Client: The target is an IS3 family transposase from Bacilli: MCQKNCCHSIISKENLLNQDFSTETICEKWAADITYIPTKKNGWCYLSSIMDLHTKRIISYTFSKRMTVDCVIQTLNKAKIHYHIPEGMILHTDLGSQYTAREVEQWLKTNKIRHSYSRKGTPYDNAGIESFHASLKKEEVYTTSYSDFEEANRALFSYIEGFYNRNRIHSSIHYLTPQEFEELAKEKMA

The starting minibinder is: DEEEEKRFQFEKMLREFVEYIKPAKKKGEDLEYYKREFEKMLKENGLGEDLPEFRKKYEKLLKELQ

The predicted pose of the binder on its target:
């Protein structure tokens, strides 16, 4: 009886952002996405990233030879190490099977995070992190031919932490870098 | 809704493939490498030959990129 009355009920995967990207500080809304990086020896490899929508900072990433649920969980765990997650924070993703998996849903429920999903008809709701992936590809990946996973991994670290977070200026955050804007946001909270 | 999730994933993968293959074609690179690796990626993600509508869309795209 309980099994028939509960859980396989029609719980729609909802879009909680609904074009409202506004934030007043960090850790209100995160976006996650996976993009694909080719290598000669290891074929396609996968970059799982999380962006804080307030700062545009890539707060966590995992680079892997396989696109798995564990890759997403590792990326979430890394973000949790460095950031306090308030109850009710929104994580926005697409409908990729890695994000809809039960393990991810349970991880988010345990941490009291609301899961928001892109649907057909709302292509712009994941635009921030997709813009990061486009910049990564245009500025680093398309201009390079990686021989293997390890070379790509080193290049991604250098681009994300060395350039994007610390040196890439964004007009939407007052021509500051994501790291500078994060530091300002943390000072205002103090 | 497993079918919607697979369609979304396929369309995203195809979109990214096109973004790699267009500049590779302009540079005169070997497109067969990109095609082989993309097909392996589809298979690894359960989007291989058992999804005929995806194969038709992929093959139509390859003809247009010729």
């Amino acid at each position: 009886m309980c099994q028939k009355n509960c859980c396989h009920s029609i719980i729609s995967k909802e879009n909680l952002l609904n074009q409202d990207f506004s934030t007043e500080t960090i850790c209100e809304k995160w976006a996650a996405d996976i993009t694909y990086i080719p290598t000669k020896k290891n074929g396609w490899c996968y970059l799982s990233s999380i962006m804080d929508l307030h700062t545009k900072r890539i707060i966590s990433y995992t680079f892997s030879k396989r696109m798995t649920v564990d890759c997403v969980i590792q990326t979430l765990n890394k973000a949790k190490i460095h950031y306090h997650i308030p109850e009710g924070m929104i994580l926005h993703t697409d409908l990729g099977s890695q994000y809809t998996a039960r393990e991810v849903e349970q991880w988010l429920k345990t941490n009291k995070i609301r899961h928001s999903y892109s649907r057909k008809g709302t292509p712009y709701d994941n635009a921030g992190i997709e813009s990061f992936h486009a910049s990564l590809k245009k500025e680093e990946v398309y201009t390079t031919s990686y021989s293997d996973f390890e070379e790509a991994n080193r290049a991604l670290f250098s681009y994300i932490e060395g350039f994007y977070n610390r040196n890439r200026i964004h007009s939407s955050i007052h021509y500051l870098t994501p790291q500078e804007f994060e530091e300002l946001a943390k000072e205002k909270m103090a | 809704d497993e079918e919607e999730e697979k369609r979304f994933q396929f369309e995203k993968m195809l979109r990214e493939f096109v973004e790699y293959i267009k500049p590779a074609k302009k540079k005169g690179e070997d497109l067969e490498y990109y095609k082989r690796e993309f097909e392996k990626m589809l298979k690894e993600n359960g989007l291989g030959e058992d999804l005929p509508e995806f194969r038709k869309k992929y093959e139509k795209l390859l003809k247009e990129l010729q």

Consultant: The structures and binding effects are all computed rather than measured, so they may be mistaken.

Client: Real talk, is K27R bad news for binding?

Consultant: No, the prediction is neutral. In the binder's first helix, Lys27 only grazes target Tyr142, while the arginine hydrogen-bonds to that residue's backbone. The binder's second helix also gains packing against target Pro38, Lys40 and Gly43. The extra contacts bring no clear benefit, so the starting design remains the incumbent.

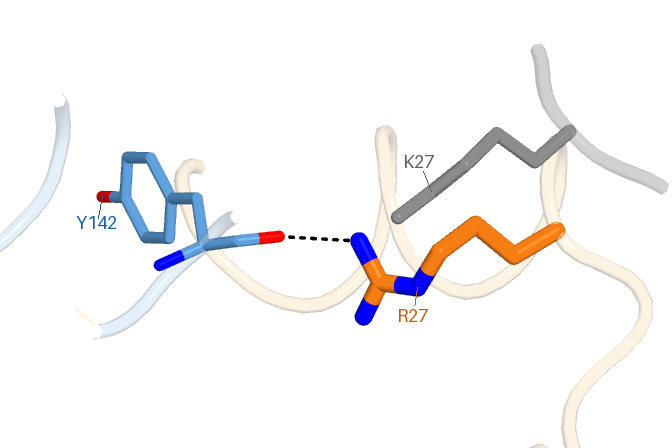
K27R beside target Tyr142, with the old side chain gray, the new one orange and the target blue. Each close-up shows one of several predicted models, with close polar atoms joined by dashes; the discussion ignores those that don't recur across predictions.

Client: How does E4F change affinity for the target?

Consultant: It probably leaves it about unchanged, so Glu4 stays. This first-helix glutamate rests against target Leu95 and forms a salt bridge with target Arg119. Phenylalanine gives up the bridge and packs against target Ile10, Leu95 and Lys120, while binder Glu5 loses its salt bridge to target Lys13. The added packing may roughly offset the lost charge pairs.

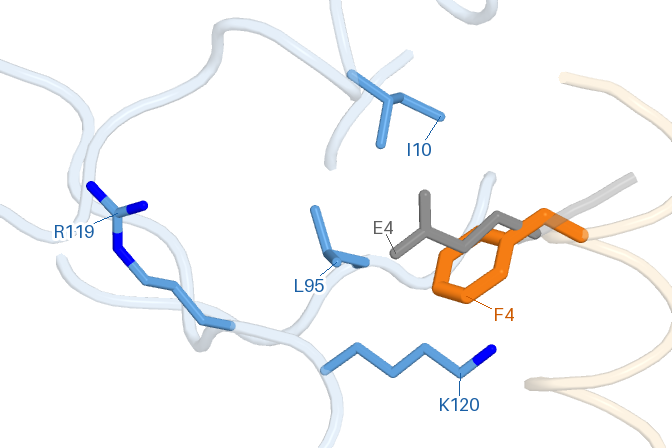
E4F with target Ile10, Leu95, Arg119 and Lys120.

Client: Does E4W/E16H/Y20I/Y33N reduce binding to the target?

Consultant: Yes, predicted binding drops sharply. In the incumbent, Glu16 pairs with target Lys137, both Glu16 and Tyr20 hydrogen-bond to the backbone of target Tyr36, and Tyr33 bonds to the backbone of target Thr39. Disturbing these bonds together could explain the drop, but the mutant has no reliable placement, and no single mutation can be blamed.

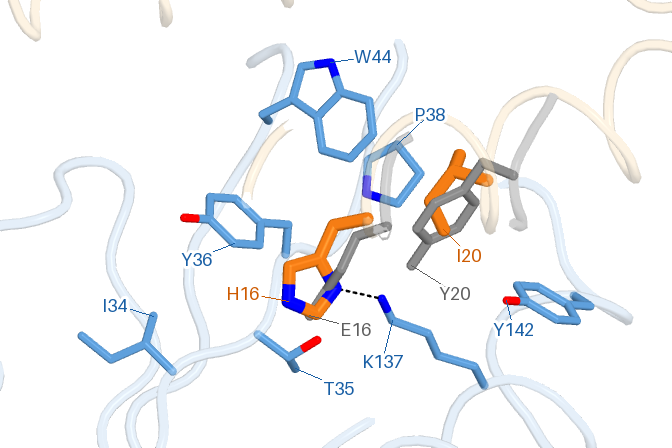
Y20I and E16H with target Tyr36, Pro38, Trp44 and Lys137.

Client: Would the E5L/F8R/Q9L/E16Q mutant bind less well than the incumbent?

Consultant: Yes, it is expected to bind far less well. It removes the first-helix charges that pair with target Lys13 and Lys137, along with the binder's Phe8 ring, which lies against target Asp94 and Leu95. Those losses are plausible causes, though where the new side chains would sit is uncertain.

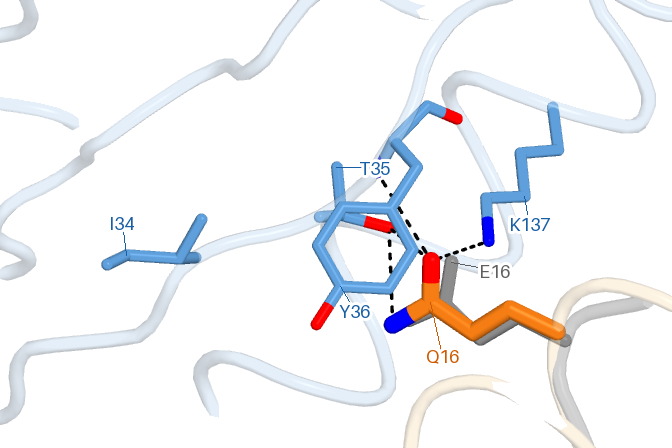
E16Q with target Ile34, Thr35, Tyr36 and Lys137.

Client: Evaluate how E5L/F8Y/E16D/E19S affects this binder compared with the incumbent.

Consultant: It probably underperforms by a wide margin. Aspartate keeps the charge of binder Glu16 but is shorter, so it may struggle to reach target Thr35, Tyr36 and Lys137 together. Leucine cannot keep binder Glu5's salt bridge, while binder Glu19 has only a glancing contact with target Tyr142 to lose. Without a dependable structure, the causes remain guesses.

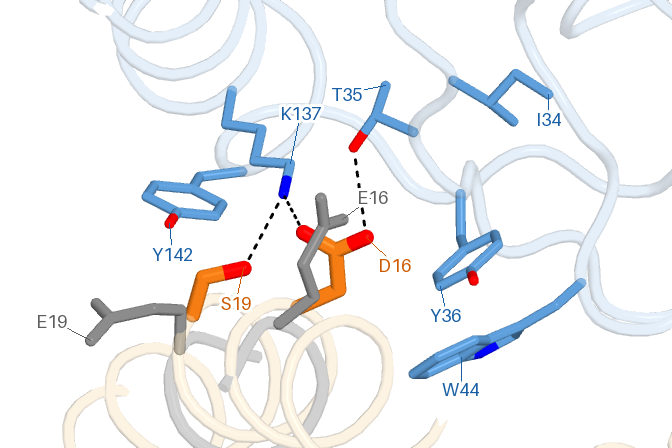
E16D and E19S with target Thr35, Tyr36, Lys137 and Tyr142.

Client: Real talk, is Y20H bad news for binding?

Consultant: No, good news: predicted binding rises, and this mutant becomes the incumbent. Histidine keeps tyrosine's hydrogen bond to the backbone of target Tyr36 and its packing against target Pro38, Trp44, Lys137 and Tyr142. It loses touch with target Val141 but adds a hydrogen bond to Lys137. Elsewhere, binder Phe17 meets target Trp44, and binder Lys27 and Glu29 bond to target Thr144 and Ser145, respectively. The smaller polar ring may let the helix settle more favorably.

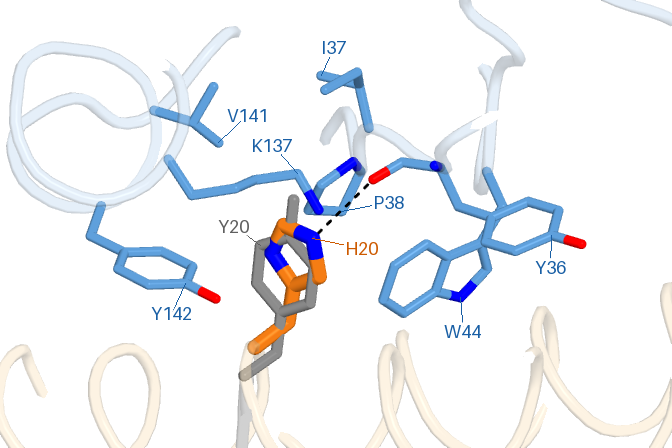
Y20H with target Tyr36, Pro38, Trp44, Lys137, Val141 and Tyr142.

Client: How does Q9L change affinity?

Consultant: It probably raises it, and Q9L is carried forward with Y20H. Binder Gln9, in the first helix, brushes target Met67, Ser97 and Gln98, and leucine makes similarly faint contact with target Tyr36, Ser97 and Gln98. A salt bridge also appears between binder Glu19 and target Lys137. Leucine's preference for helices might help, but its own contacts hardly explain the gain.

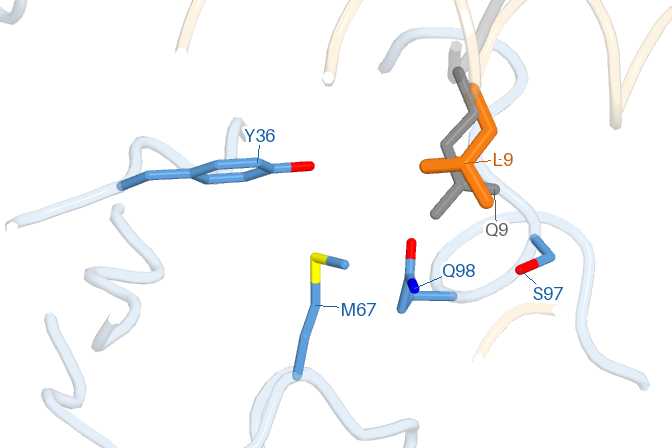
Q9L with target Tyr36, Met67, Ser97 and Gln98.

Client: Does E16I reduce binding?

Consultant: Yes, it is predicted to. Binder Glu16 hydrogen-bonds to Thr35 and the Tyr36 backbone on a target strand, and pairs with Lys137 on a target helix. Isoleucine retains only packing against Tyr36. This suggests that the site rewards hydrogen-bond acceptors and negative charge, which a hydrocarbon cannot supply.

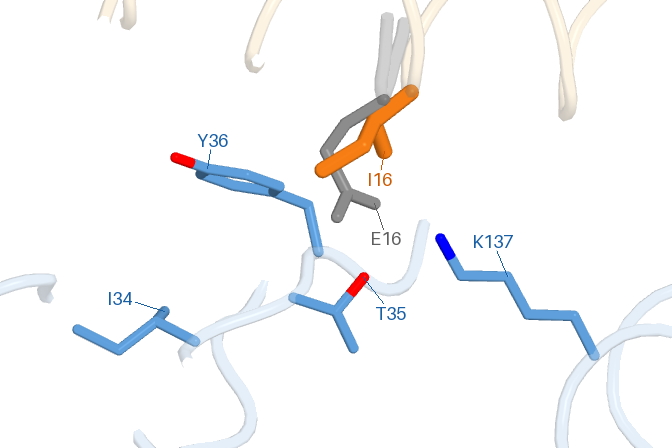
E16I with target Ile34, Thr35, Tyr36 and Lys137.

Client: Would F8D/K12S/P23L/K27A bind less well than the incumbent?

Consultant: Yes, far less well in the predictions, with no trustworthy bound arrangement. Binder Lys12 normally forms salt bridges with target Asp33 and Asp94 and bonds to the backbone of target Ile34. Removing its charge while putting an aspartate near Asp94 could turn attraction into repulsion. The mutations at binder positions 23 and 27, which face target Tyr142 and Thr144, may also contribute.

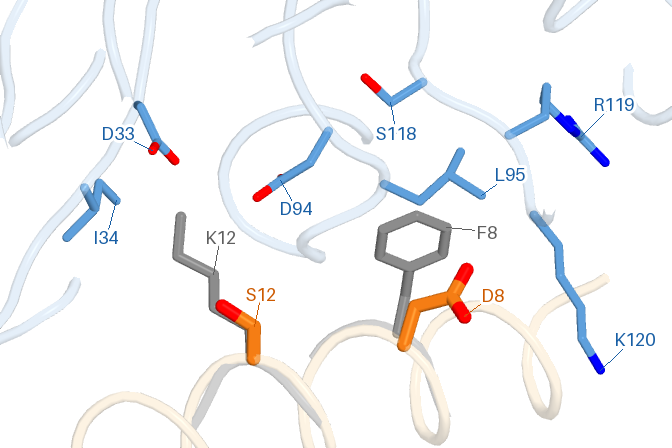
F8D and K12S overlaid on the earlier design's pose, with target Asp33, Ile34, Asp94 and Leu95.

Client: Evaluate E5Y/F8V/K12Y/H20W against the incumbent.

Consultant: It probably falls far short. Binder Lys12 again loses its charge beside the target's aspartates, valine offers less surface than binder Phe8, and tryptophan may be too bulky where binder His20 fits among target Pro38, Trp44 and Tyr142. The mutant cannot be placed with confidence, and these effects cannot be separated.

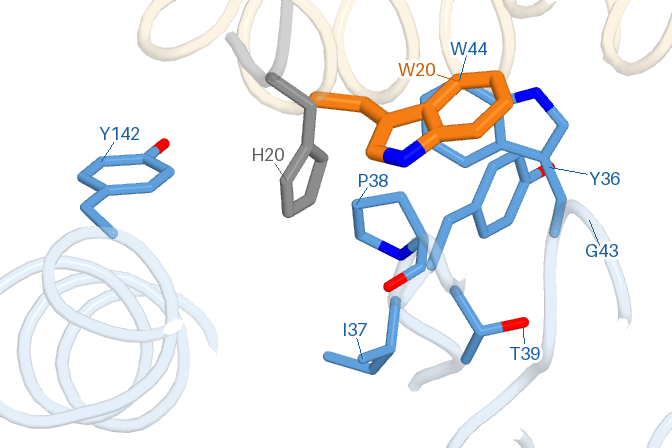
H20W overlaid on the earlier design's pose, with target Tyr36, Pro38, Trp44 and Tyr142.

Client: Real talk, is M13L/E16Q/H20F/P23Y bad news?

Consultant: Yes, modelled binding suffers badly. Binder Leu13 packs against target Tyr36 as methionine does, and binder Tyr23 adds a bond to the backbone of target Tyr142. However, binder Gln16 has only a hydrogen bond to target Lys137 in place of a salt bridge, and binder Glu19 loses its bridge too. Binder Phe20 cannot make histidine's bond to the target backbone. With much of the packing intact, these polar losses look the likelier cause.

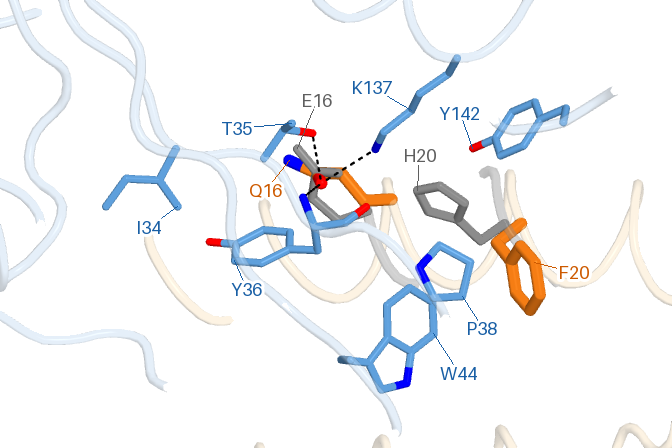
E16Q and H20F with target Thr35, Tyr36, Trp44 and Lys137.

Client: How does F8R alone change affinity?

Consultant: It probably lowers it greatly. The binder's Phe8 ring covers Asp94 and Leu95 in a target loop, and with arginine no convincing complex emerges. One might expect arginine to pair with the aspartate, but in this incumbent it apparently cannot make up for the lost ring.

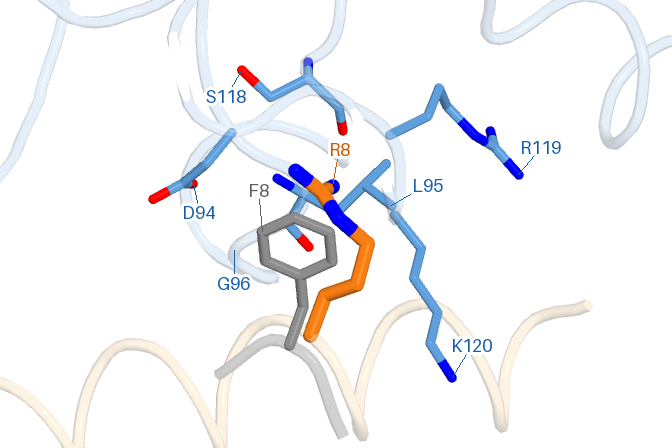
F8R overlaid on the earlier design's pose, with target Asp94, Leu95, Arg119 and Lys120.

Client: Does E5M reduce binding?

Consultant: Yes, computed binding falls. Near the start of the first helix, binder Glu5 both touches and hydrogen-bonds to target Thr100. Methionine packs against target Thr100 and Lys13 without that bond, and a backbone hydrogen bond between binder Tyr34 and target Trp44 also disappears. The added nonpolar contact seems too little to compensate.

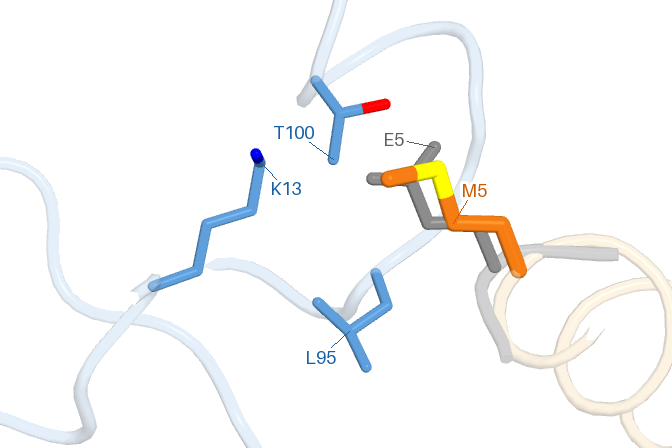
E5M with target Lys13, Leu95 and Thr100.

Client: Would the N45G mutant bind less well than the incumbent?

Consultant: Yes, it is predicted to bind far less well, and its position on the target is unresolved. Binder Asn45 only skims target Met67 and Gln98, so lost contacts do not explain a drop this large. Glycine's flexibility may destabilize the second helix, where it sits.

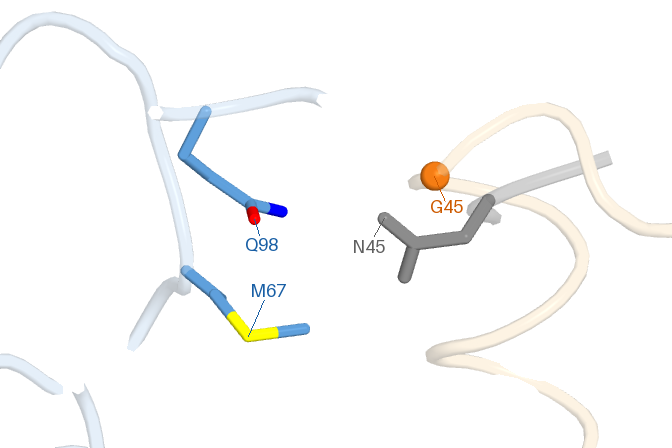
N45G overlaid on the earlier design's pose, with target Met67 and Gln98.

Client: Evaluate how M41W compares with the incumbent.

Consultant: It probably underperforms severely. Binder Met41, in the second helix, nestles against the target's aromatic Tyr36, Trp44 and Tyr46. A flexible methionine can adapt to such a surface, whereas a large, rigid tryptophan may crowd it, although there is no reliable mutant structure to show this.

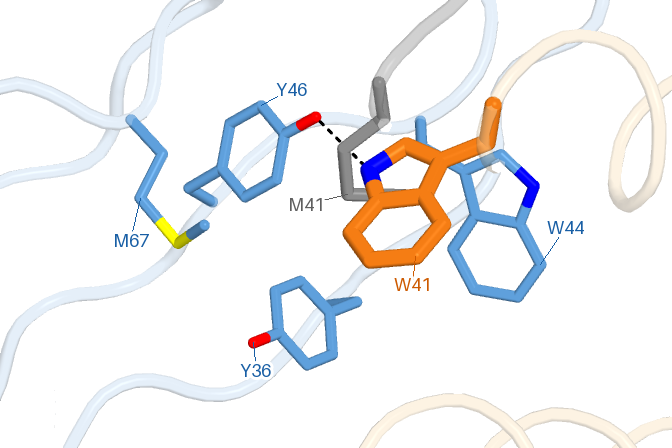
M41W with target Tyr36, Trp44, Tyr46 and Met67.

Client: Real talk, is F8R/P23H/K27R/E29D bad news for binding?

Consultant: No, good news: predicted binding rises, and all four mutations enter the incumbent. Binder Arg8 trades phenylalanine's contacts with target Asp94 and Leu95 for packing along target Arg119 and Lys120 and a bond to the Arg119 backbone. Where binder Lys27 bonds to the backbone of target Thr144, Arg27 bonds to target Ser145 and the Tyr142 backbone, and lies against Thr144 and Ser145. Binder His23 and Asp29 preserve their predecessors' contacts with target Tyr142 and Ser145, respectively.

The gain comes even though binder Glu5 loses target Thr100 and binder Glu19 loses its salt bridge. Since F8R alone is strongly unfavorable and K27R is neutral in the starting design, the mutations seem to depend on their context, and none earns the credit alone.

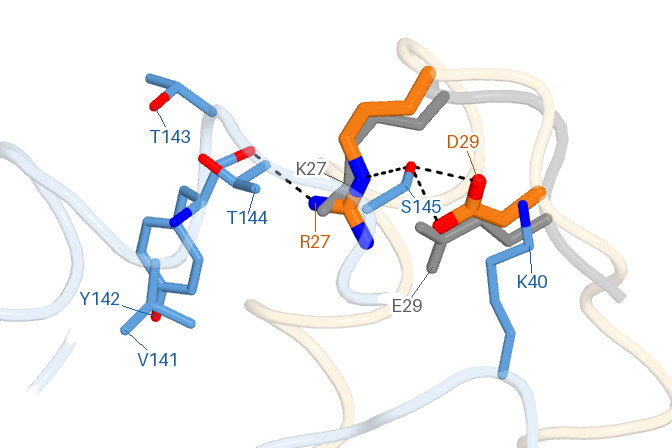
K27R and E29D with target Tyr142, Thr144 and Ser145.

Client: How does K60E change affinity?

Consultant: It probably lowers it, so Lys60 stays. Neither side chain makes lasting contact with the target from this third-helix position. Yet binder Lys12 exchanges its bonds to target Ile34 and Asp94 for a salt bridge with target Glu130, and binder Glu16 loses its bond to the backbone of target Tyr36. The charge reversal may shift the binder indirectly, by a route the contacts do not reveal.

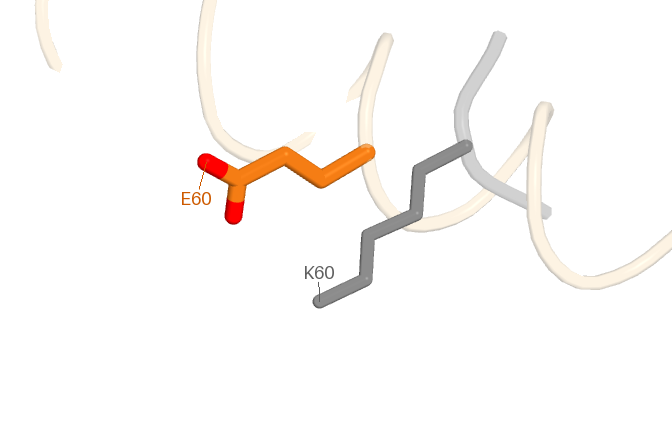
K60E with the old binder laid onto the new pose and no target residue close enough to draw.

Client: Does R27F reduce binding?

Consultant: Yes, a large reduction is predicted, with no well-defined complex. Phenylalanine's side chain cannot donate the hydrogen bonds that binder Arg27 makes to target Ser145 and the Tyr142 backbone. Both lysine and arginine are accommodated here, which suggests that this spot prefers a long, positively charged donor.

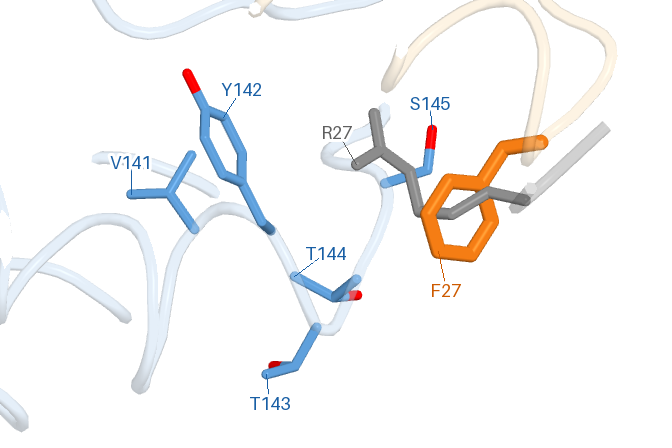
R27F with target Tyr142, Thr144 and Ser145.

Client: Which design comes out best overall?

Consultant: The one carrying F8R/Q9L/Y20H/P23H/K27R/E29D, which has a confidently modelled interface and is predicted to bind far better than the start: DEEEEKRRLFEKMLREFVEHIKHAKKRGDDLEYYKREFEKMLKENGLGEDLPEFRKKYEKLLKELQ

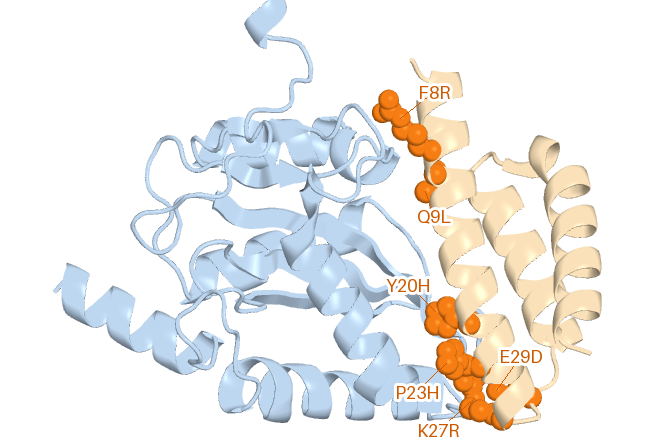
The final complex, with the target pale blue, the binder pale orange and the side chains that differ from the start as orange spheres.

Client: What does this target want from a binder?

Consultant: The predictions favor a first helix with well-placed polar groups. Binder Lys12 supplies positive charge to target Asp33 and Asp94, and binder Glu16 links the target's Thr35 and Tyr36 to its Lys137. At binder position 20, they favor a compact ring that can hydrogen-bond, as histidine does. Position 27 suits a long donor reaching the target between Tyr142 and Ser145, and position 9 does better with leucine than glutamine. Nonpolar binder residues, including Met13, Phe17, Phe38 and Met41, cover the target's aromatic patch of Tyr36, Trp44 and Tyr46.

On the binder, the predictions argue against methionine at 5, isoleucine at 16, phenylalanine at 27 and tryptophan at 41. They also disfavor glycine at 45 and glutamate at 60, despite little or no direct contact there. Position 8 depends on its company: arginine is favored over phenylalanine only alongside the mutations at 23, 27 and 29.